A methionine flanked by threonines and a spread of arginines and lysines marks one face of the target, a helix-turn-helix transcriptional regulator from Priestia. The binder was a 69-residue miniprotein. All structures and binding effects here are model predictions, and experiments might show otherwise.

Target sequence: MKLKNKSTDEKEIKLEIGRRIREQRKANGFKTSQTYRNLDIPRTTYTGYEMGSRTPDPATMKRIANYLNTTVSYLMCETDDPEIKQSTSSFEEILEEKSLTIGGKPLTEEQWAALYSTLKDINEQNEKNTKH

Starting design: SKKNLSKAERKKLKKQDRKPMAVDFLTENGGSQQQIQQALQAIEAADDDDDDDDDDDDEMIDLMKAILA

Structure prediction before any mutation:
Amino acid sequence: MKLKNKSTDEKEIKLEIGRRIREQRKANGFKTSQTYRNLDIPRTTYTGYEMGSRTPDPATMKRIANYLNTTVSYLMCETDDPEIKQSTSSFEEILEEKSLTIGGKPLTEEQWAALYSTLKDINEQNEKNTKH
Amino acid sequence: SKKNLSKAERKKLKKQDRKPMAVDFLTENGGSQQQIQQALQAIEAADDDDDDDDDDDDEMIDLMKAILA
Repeated sequence: MKLKNKSTDEKEIKLEIGRRIREQRKANGFKTSQTYRNLDIPRTTYTGYEMGSRTPDPATMKRIANYLNTTVSYLMCETDDPEIKQSTSSFEEILEEKSLTIGGKPLTEEQWAALYSTLKDINEQNEKNTKH
Repeated sequence: SKKNLSKAERKKLKKQDRKPMAVDFLTENGGSQQQIQQALQAIEAADDDDDDDDDDDDEMIDLMKAILA
């Protein structure tokens, strides 16, 4: 007897993605027709997304998430939190990207060195506070 | 062309669209032939006197989930 566990897992994920799309649509108070018309998605294609018989490609998933005021991560079952969070840059992200600008201008190397020293001191202070 | 369809013609087209969606859904989720026939009969018997085009698709989604339960 042949096991279908991989197929079953794929189907469960597709069903959950569809369930999340439908629940977020209802949470926004949107009708199905309002949604597929505003997203310019054919009716049967969109209803297939909500049923889990079809899964949007990545570009379409981003458009759906934006329209429904949620995240691709939530719709794709990567998190259980449907809310859009304002991104906060972590200490490591700021240091690695060096993309920070002030007044539309990139920081000089001297300014980066000063910023790095300040962020390092703050991070060390946080480590002390956490251990206490 | 299709924008001038009567209410009865729109209801017929909506039912025609729902049947392949139901077959695809039930086939993907291990539905038996009896469950597929049950779904097709329910879609055909549905009363679409409501002017709101969306309500029937929500009812179909709920029906498909109930048939698999």

## Step 1: Met21, Asp24 and Asn56 positions

Introduced into the starting design, methionine 21 to phenylalanine, aspartate 24 to glutamate and aspartate 56 to asparagine produced a large gain in predicted binding. The start could not be placed reliably on the target. Now, in the binder's first helix, Phe21 lay against target Arg43, Thr44 and Thr47, and Glu24 against Thr44, while Asn56, in a binder loop, grazed Arg43. An aromatic ring suits threonine methyl groups and an arginine's stem, but no mutation was tested alone. All three were kept.

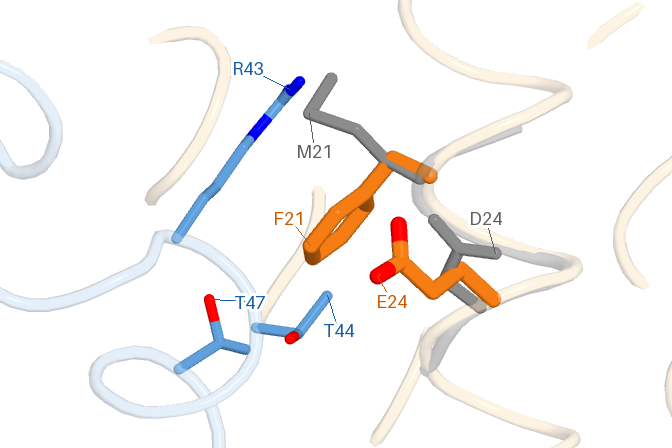
Binder mutations at 21 and 24 near target Arg43, Thr44 and Thr47, with old side chains gray, new ones orange and target residues blue. The close-ups each come from a single predicted structure, whose polar contacts are dashed; the text follows the consensus of the predictions, so the two can differ.

## Step 2: Asp55

The predicted effect of aspartate 55 to glutamate was strongly unfavorable. From the binder's third helix, Asp55 had formed a salt bridge with target Arg25, hydrogen-bonded to Thr32 and rested against Lys31. The variant had no dependable binding mode and was dropped. Since the charge was unchanged, side-chain length probably mattered.

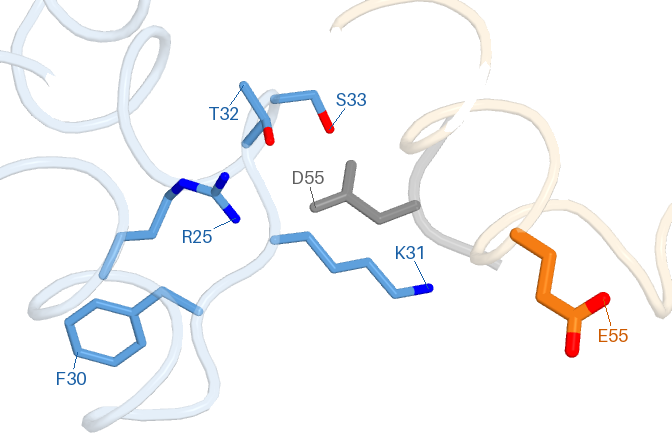
Aspartate 55 to glutamate, overlaid on the earlier pose, near target Arg25, Lys31, Thr32 and Ser33.

## Step 3: Glu28 and Asp62

Once glutamate 28 to tyrosine and aspartate 62 to asparagine were in place, the binder was predicted to bind far more loosely. Glu28, in the first helix, had paired with target Arg54 and hydrogen-bonded to Thr44. Asp62, in the fourth, had paired with target Arg22. Neutral replacements cannot form salt bridges, which may explain why the variant's placement became uncertain. Neither was kept.

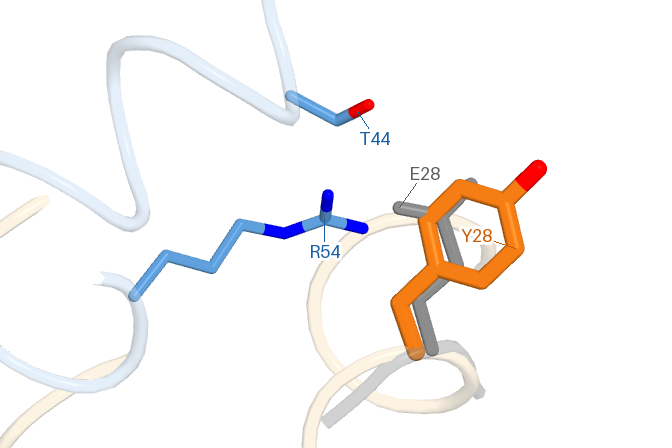
Glutamate 28 to tyrosine, overlaid on the earlier pose, near target Thr44 and Arg54.

## Step 4: Leu13, Ile61 and Lys65

The expected effect on affinity of leucine 13 to alanine, isoleucine 61 to methionine and lysine 65 to alanine was highly detrimental. Leu13 had no lasting contact with the target. In the fourth helix, Ile61 had nestled against target Arg22 and Glu50, and Lys65 against Met51, close to the like charge of Arg22. The variant could not be docked with confidence and was discarded, leaving the cause open.

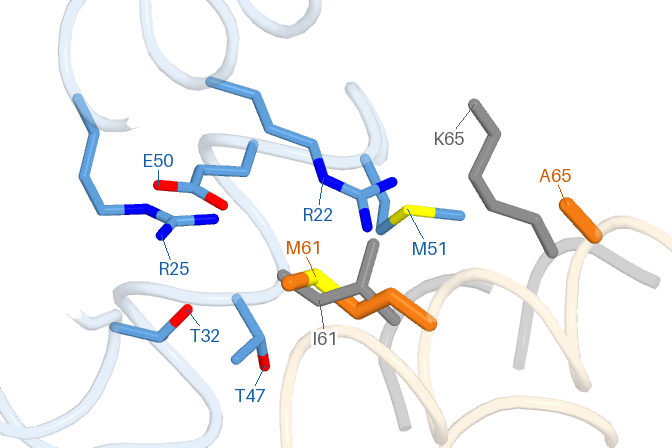
Isoleucine 61 to methionine and lysine 65 to alanine near target Arg22, Glu50 and Met51.

## Step 5: Phe25, Asp55 and Asp62

The next variant carried phenylalanine 25 to alanine, aspartate 55 to methionine and aspartate 62 to asparagine, and its predicted binding was far weaker than that of the best design so far. Phe25, in the first helix, had covered target Thr44, Thr47, Gly48 and Met51, a surface alanine is too small to span. The other mutations removed partners of target Arg25 and Arg22. Any of these losses could explain the unreliable placement, and all were rejected.

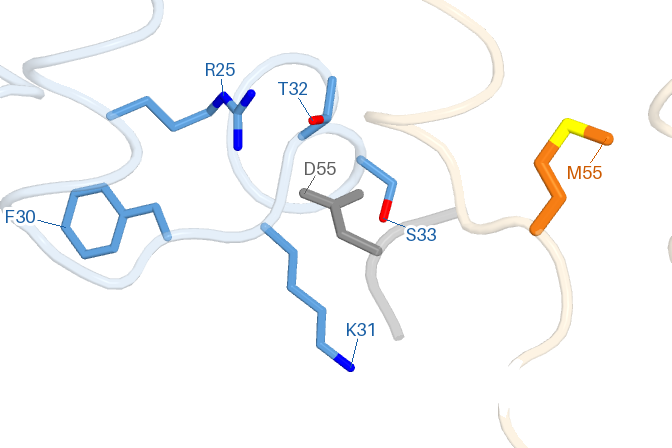
Aspartate 55 to methionine, overlaid on the earlier pose, near target Arg25, Lys31, Thr32 and Ser33.

## Step 6: Asp52

In a word, the prediction for aspartate 52 to glutamate was better. The backbone of Asp52, in the third helix, had hydrogen-bonded to target Lys31, whereas Glu52 made no persistent contact. Elsewhere, binder Asp55 left target Lys31 and binder Ile61 reached target Met51. The local contacts do not explain the gain, which may have come from a shift in how the binder sat. Glu52 was carried forward.

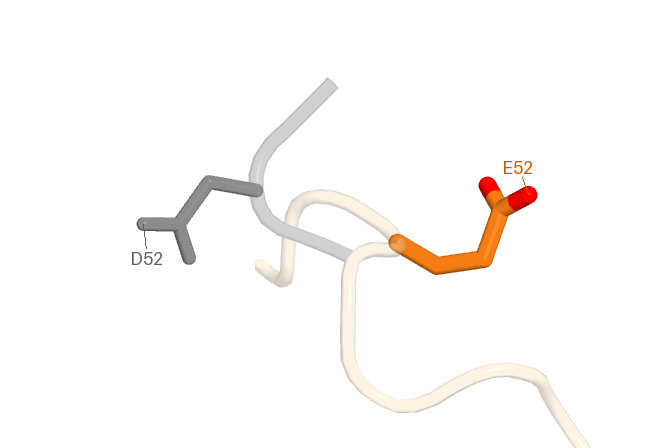
Aspartate 52 to glutamate, with no target residue close enough to be drawn.

## Step 7: Asp58 and Ile61

Introduced into the best design so far, aspartate 58 to tyrosine and isoleucine 61 to lysine produced a large loss in computed binding. Asp58, in the fourth helix, had bridged target Arg22 and Arg25, despite the nearby negative charge of Glu50. Tyrosine gave up that pairing, and lysine put a positive charge where Ile61 had touched Arg22. Both plausibly left the binder without a settled position, and neither was retained.

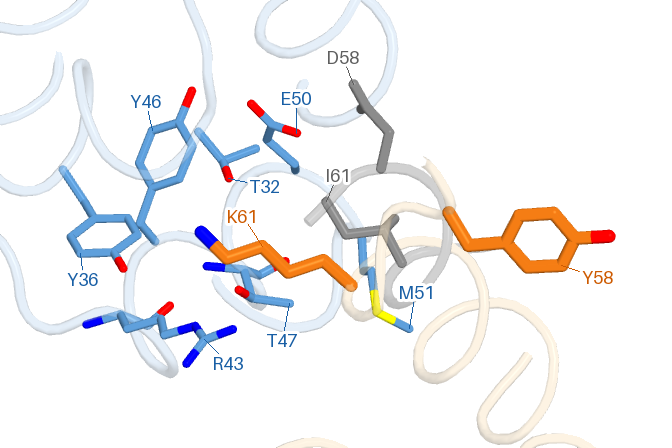
Aspartate 58 to tyrosine and isoleucine 61 to lysine, overlaid on the earlier pose, near target Thr32, Arg43, Glu50 and Met51.

## Step 8: Ile61

For isoleucine 61 to aspartate, the modelled effect on binding was sharply unfavorable. Ile61 had fitted against target Arg22, Glu50 and Met51, but no trustworthy arrangement emerged with aspartate. Although an acid might seem to suit Arg22, it would also face Glu50 and offer little nonpolar surface to Met51. Isoleucine stayed.

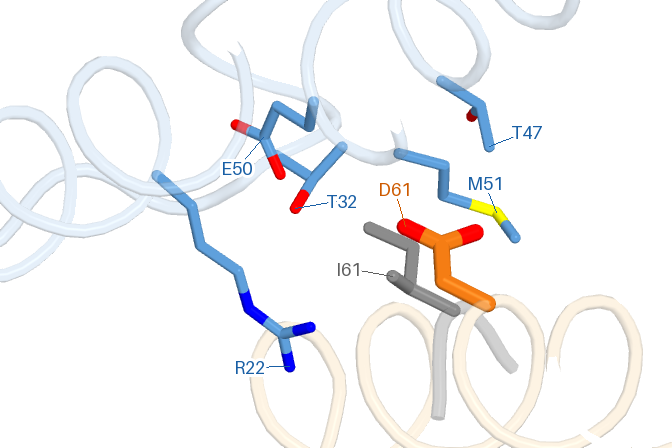
Isoleucine 61 to aspartate near target Arg22, Glu50 and Met51.

## Step 9: Asp55 and Leu68

With aspartate 55 to leucine and leucine 68 to tyrosine, the binder was expected to hold the target much more loosely. By now Asp55 was hydrogen-bonded to target Ser33 through backbone atoms, and Leu68, near the binder's end, only brushed target Met51. Leucine keeps those backbone atoms, so the old contacts do not readily explain why the binding mode became uncertain. The pair was set aside.

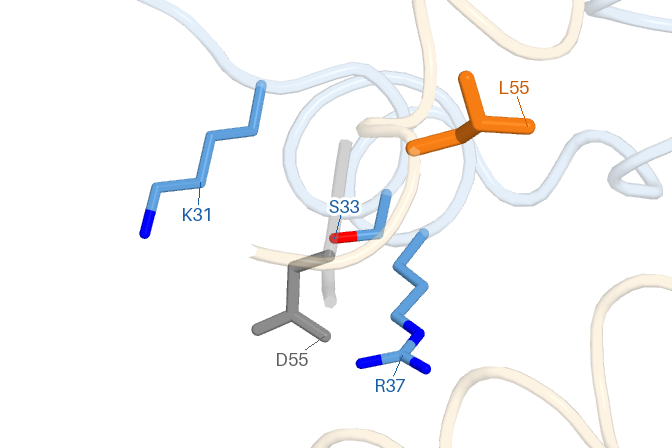
Aspartate 55 to leucine, overlaid on the earlier pose, near target Lys31, Ser33 and Arg37.

## Step 10: Ile61

The predicted effect on affinity of isoleucine 61 to methionine, this time alone, was severely detrimental. The fit against target Arg22, Glu50 and Met51 gave way to an unreliable placement. Both residues are nonpolar, so the site probably favored isoleucine's compact, branched shape over a longer, flexible chain. This rejected mutation might also account for step 4.

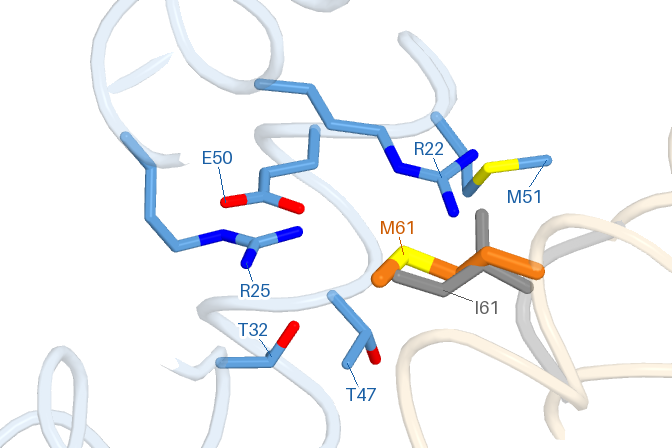
Isoleucine 61 to methionine near target Arg22, Thr47, Glu50 and Met51.

## Step 11: Asn56, Asp58 and Leu68

Asparagine 56 to tryptophan, aspartate 58 to tyrosine and leucine 68 to tryptophan gave a variant with far weaker predicted binding than the best design so far. Asn56 had leaned on target Lys31, Asp58 had paired with Arg22 and Arg25, and Leu68 had skimmed Met51. No convincing complex emerged, perhaps because of the added bulk or the lost charge. None was kept.

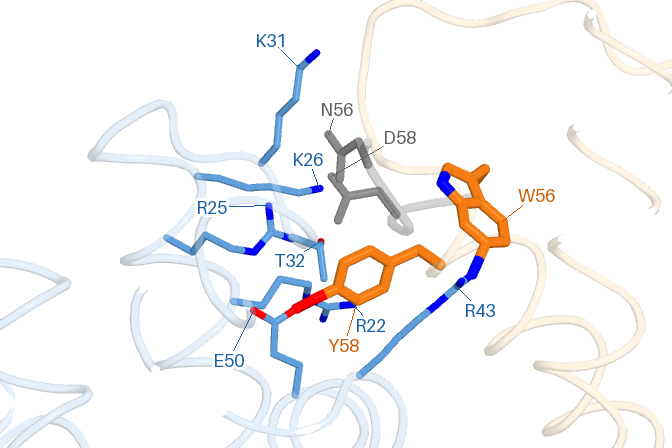
Aspartate 58 to tyrosine and asparagine 56 to tryptophan near target Arg22, Arg25 and Lys31.

## Step 12: Asp53 and Lys65

Summed up in a word, aspartate 53 to alanine with lysine 65 to alanine was better in the model. Ala53, in the third helix, gave up a salt bridge to target Lys31. Ala65 kept only a light touch on target Met51, but removed a positive charge beside Arg22. Relief of that repulsion may have outweighed the lost contacts, though neither mutation was isolated. Both were carried forward.

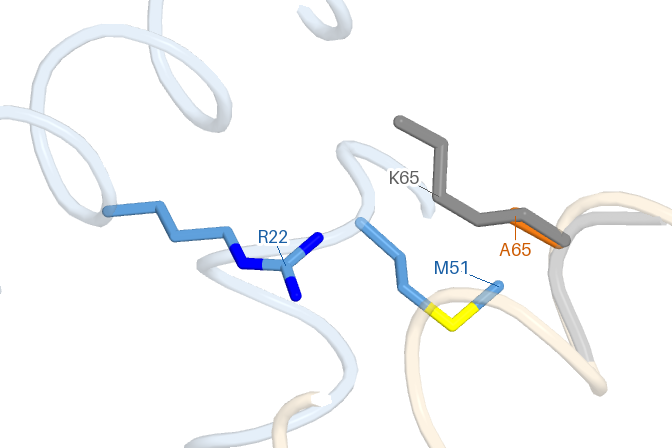
Lysine 65 to alanine near target Arg22 and Met51.

## Step 13: Asp55 and Ile61

Added to the best design so far, aspartate 55 to glutamate and isoleucine 61 to methionine caused a large loss in predicted binding. Glu55 kept the hydrogen bonds to target Ser33 and gained a salt bridge with Lys31, but no longer pressed against Ser33. Met61 kept target Arg22 and Met51 while trading Glu50 for Thr47. A new salt bridge was evidently no guarantee of improvement, and the pair was dropped.

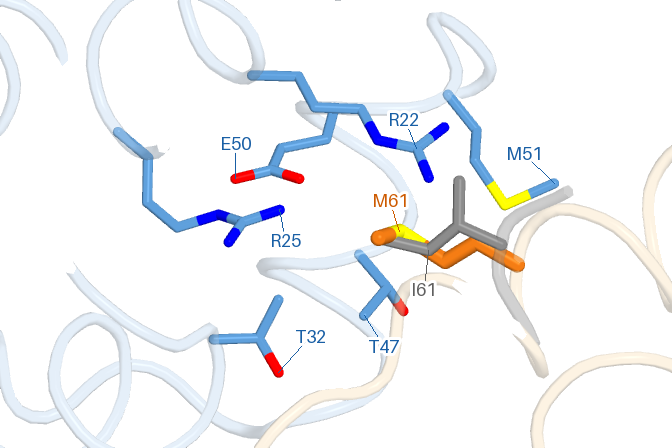
Isoleucine 61 to methionine near target Arg22, Thr47, Glu50 and Met51.

## Step 14: Asp55 and Leu63

The computed effect of aspartate 55 to leucine with leucine 63 to isoleucine was very unfavorable. Asp55 had sat against target Ser33, while Leu63, in the fourth helix, had no stable target contact. As in step 9, a variant with Leu55 lacked a clear binding mode, hinting that this spot preferred a short polar residue. Both mutations were discarded.

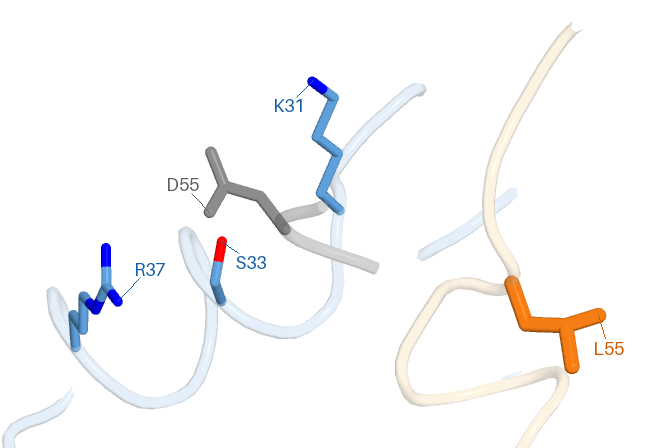
Aspartate 55 to leucine, overlaid on the earlier pose, near target Lys31, Ser33 and Arg37.

## Step 15: Arg18, Asp55 and Ile61

Once arginine 18 to histidine, aspartate 55 to glutamate and isoleucine 61 to methionine were combined, the binder was predicted to bind much more loosely. Arg18, in the first helix, had made no regular target contact. The other mutations altered the residues facing target Ser33 and Met51, and each had already fared badly alone. This variant could not be positioned reliably and was rejected.

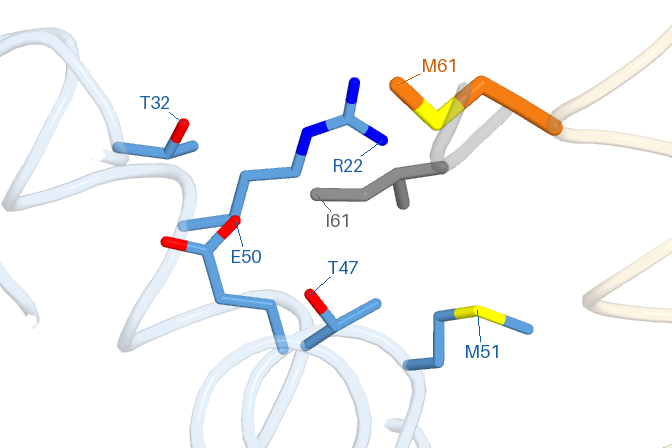
Isoleucine 61 to methionine, overlaid on the earlier pose, near target Arg22, Glu50 and Met51.

## Step 16: Arg18 and Ile61

The expected effect on affinity of arginine 18 to histidine with isoleucine 61 to methionine was detrimental. His18 just reached target Arg43, and Met61 kept isoleucine's contacts with target Arg22, Glu50 and Met51 while adding Thr47. The contacts do not explain this loss, which was milder than with the other Met61 variants. Neither mutation was kept.

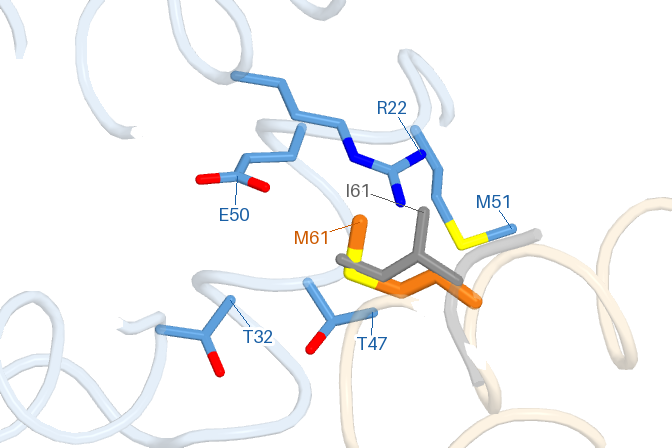
Isoleucine 61 to methionine near target Arg22, Thr47, Glu50 and Met51.

## What the target wants

The overall best design came from step 12 and carried Phe21, Glu24, Glu52, Ala53, Asn56 and Ala65. Its predicted binding was far better than the start's, with a confidently modelled interface.

Final design: SKKNLSKAERKKLKKQDRKPFAVEFLTENGGSQQQIQQALQAIEAADDDDDEADDNDDEMIDLMAAILA

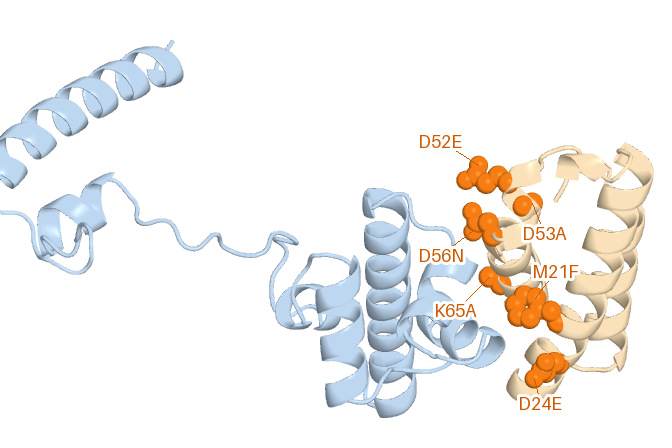
The final complex, with the target pale blue, the binder pale orange and side chains that differ from the start as orange spheres.

The predictions favored nonpolar cover for target Thr44, Thr47, Gly48 and Met51, supplied by binder Phe21, Phe25, Ile61 and Met64. Around that patch, they favored acids facing the target's arginines: binder Asp17 and Asp57 at Arg43, Glu28 at Arg54, Asp58 at Arg22 and Arg25, and Asp62 at Arg22. Binder Asp55 and Asn29 added hydrogen bonds to target Ser33 and Ser53, respectively.

The clearest preferences were for a short aspartate at binder position 55 and a branched, nonpolar isoleucine at 61, since every variant that replaced either was predicted to bind worse. On evidence from combined mutations only, the predictions also argued against shrinking binder Phe25, neutralizing its acids at 28, 58 and 62, or placing a positive charge beside target Arg22.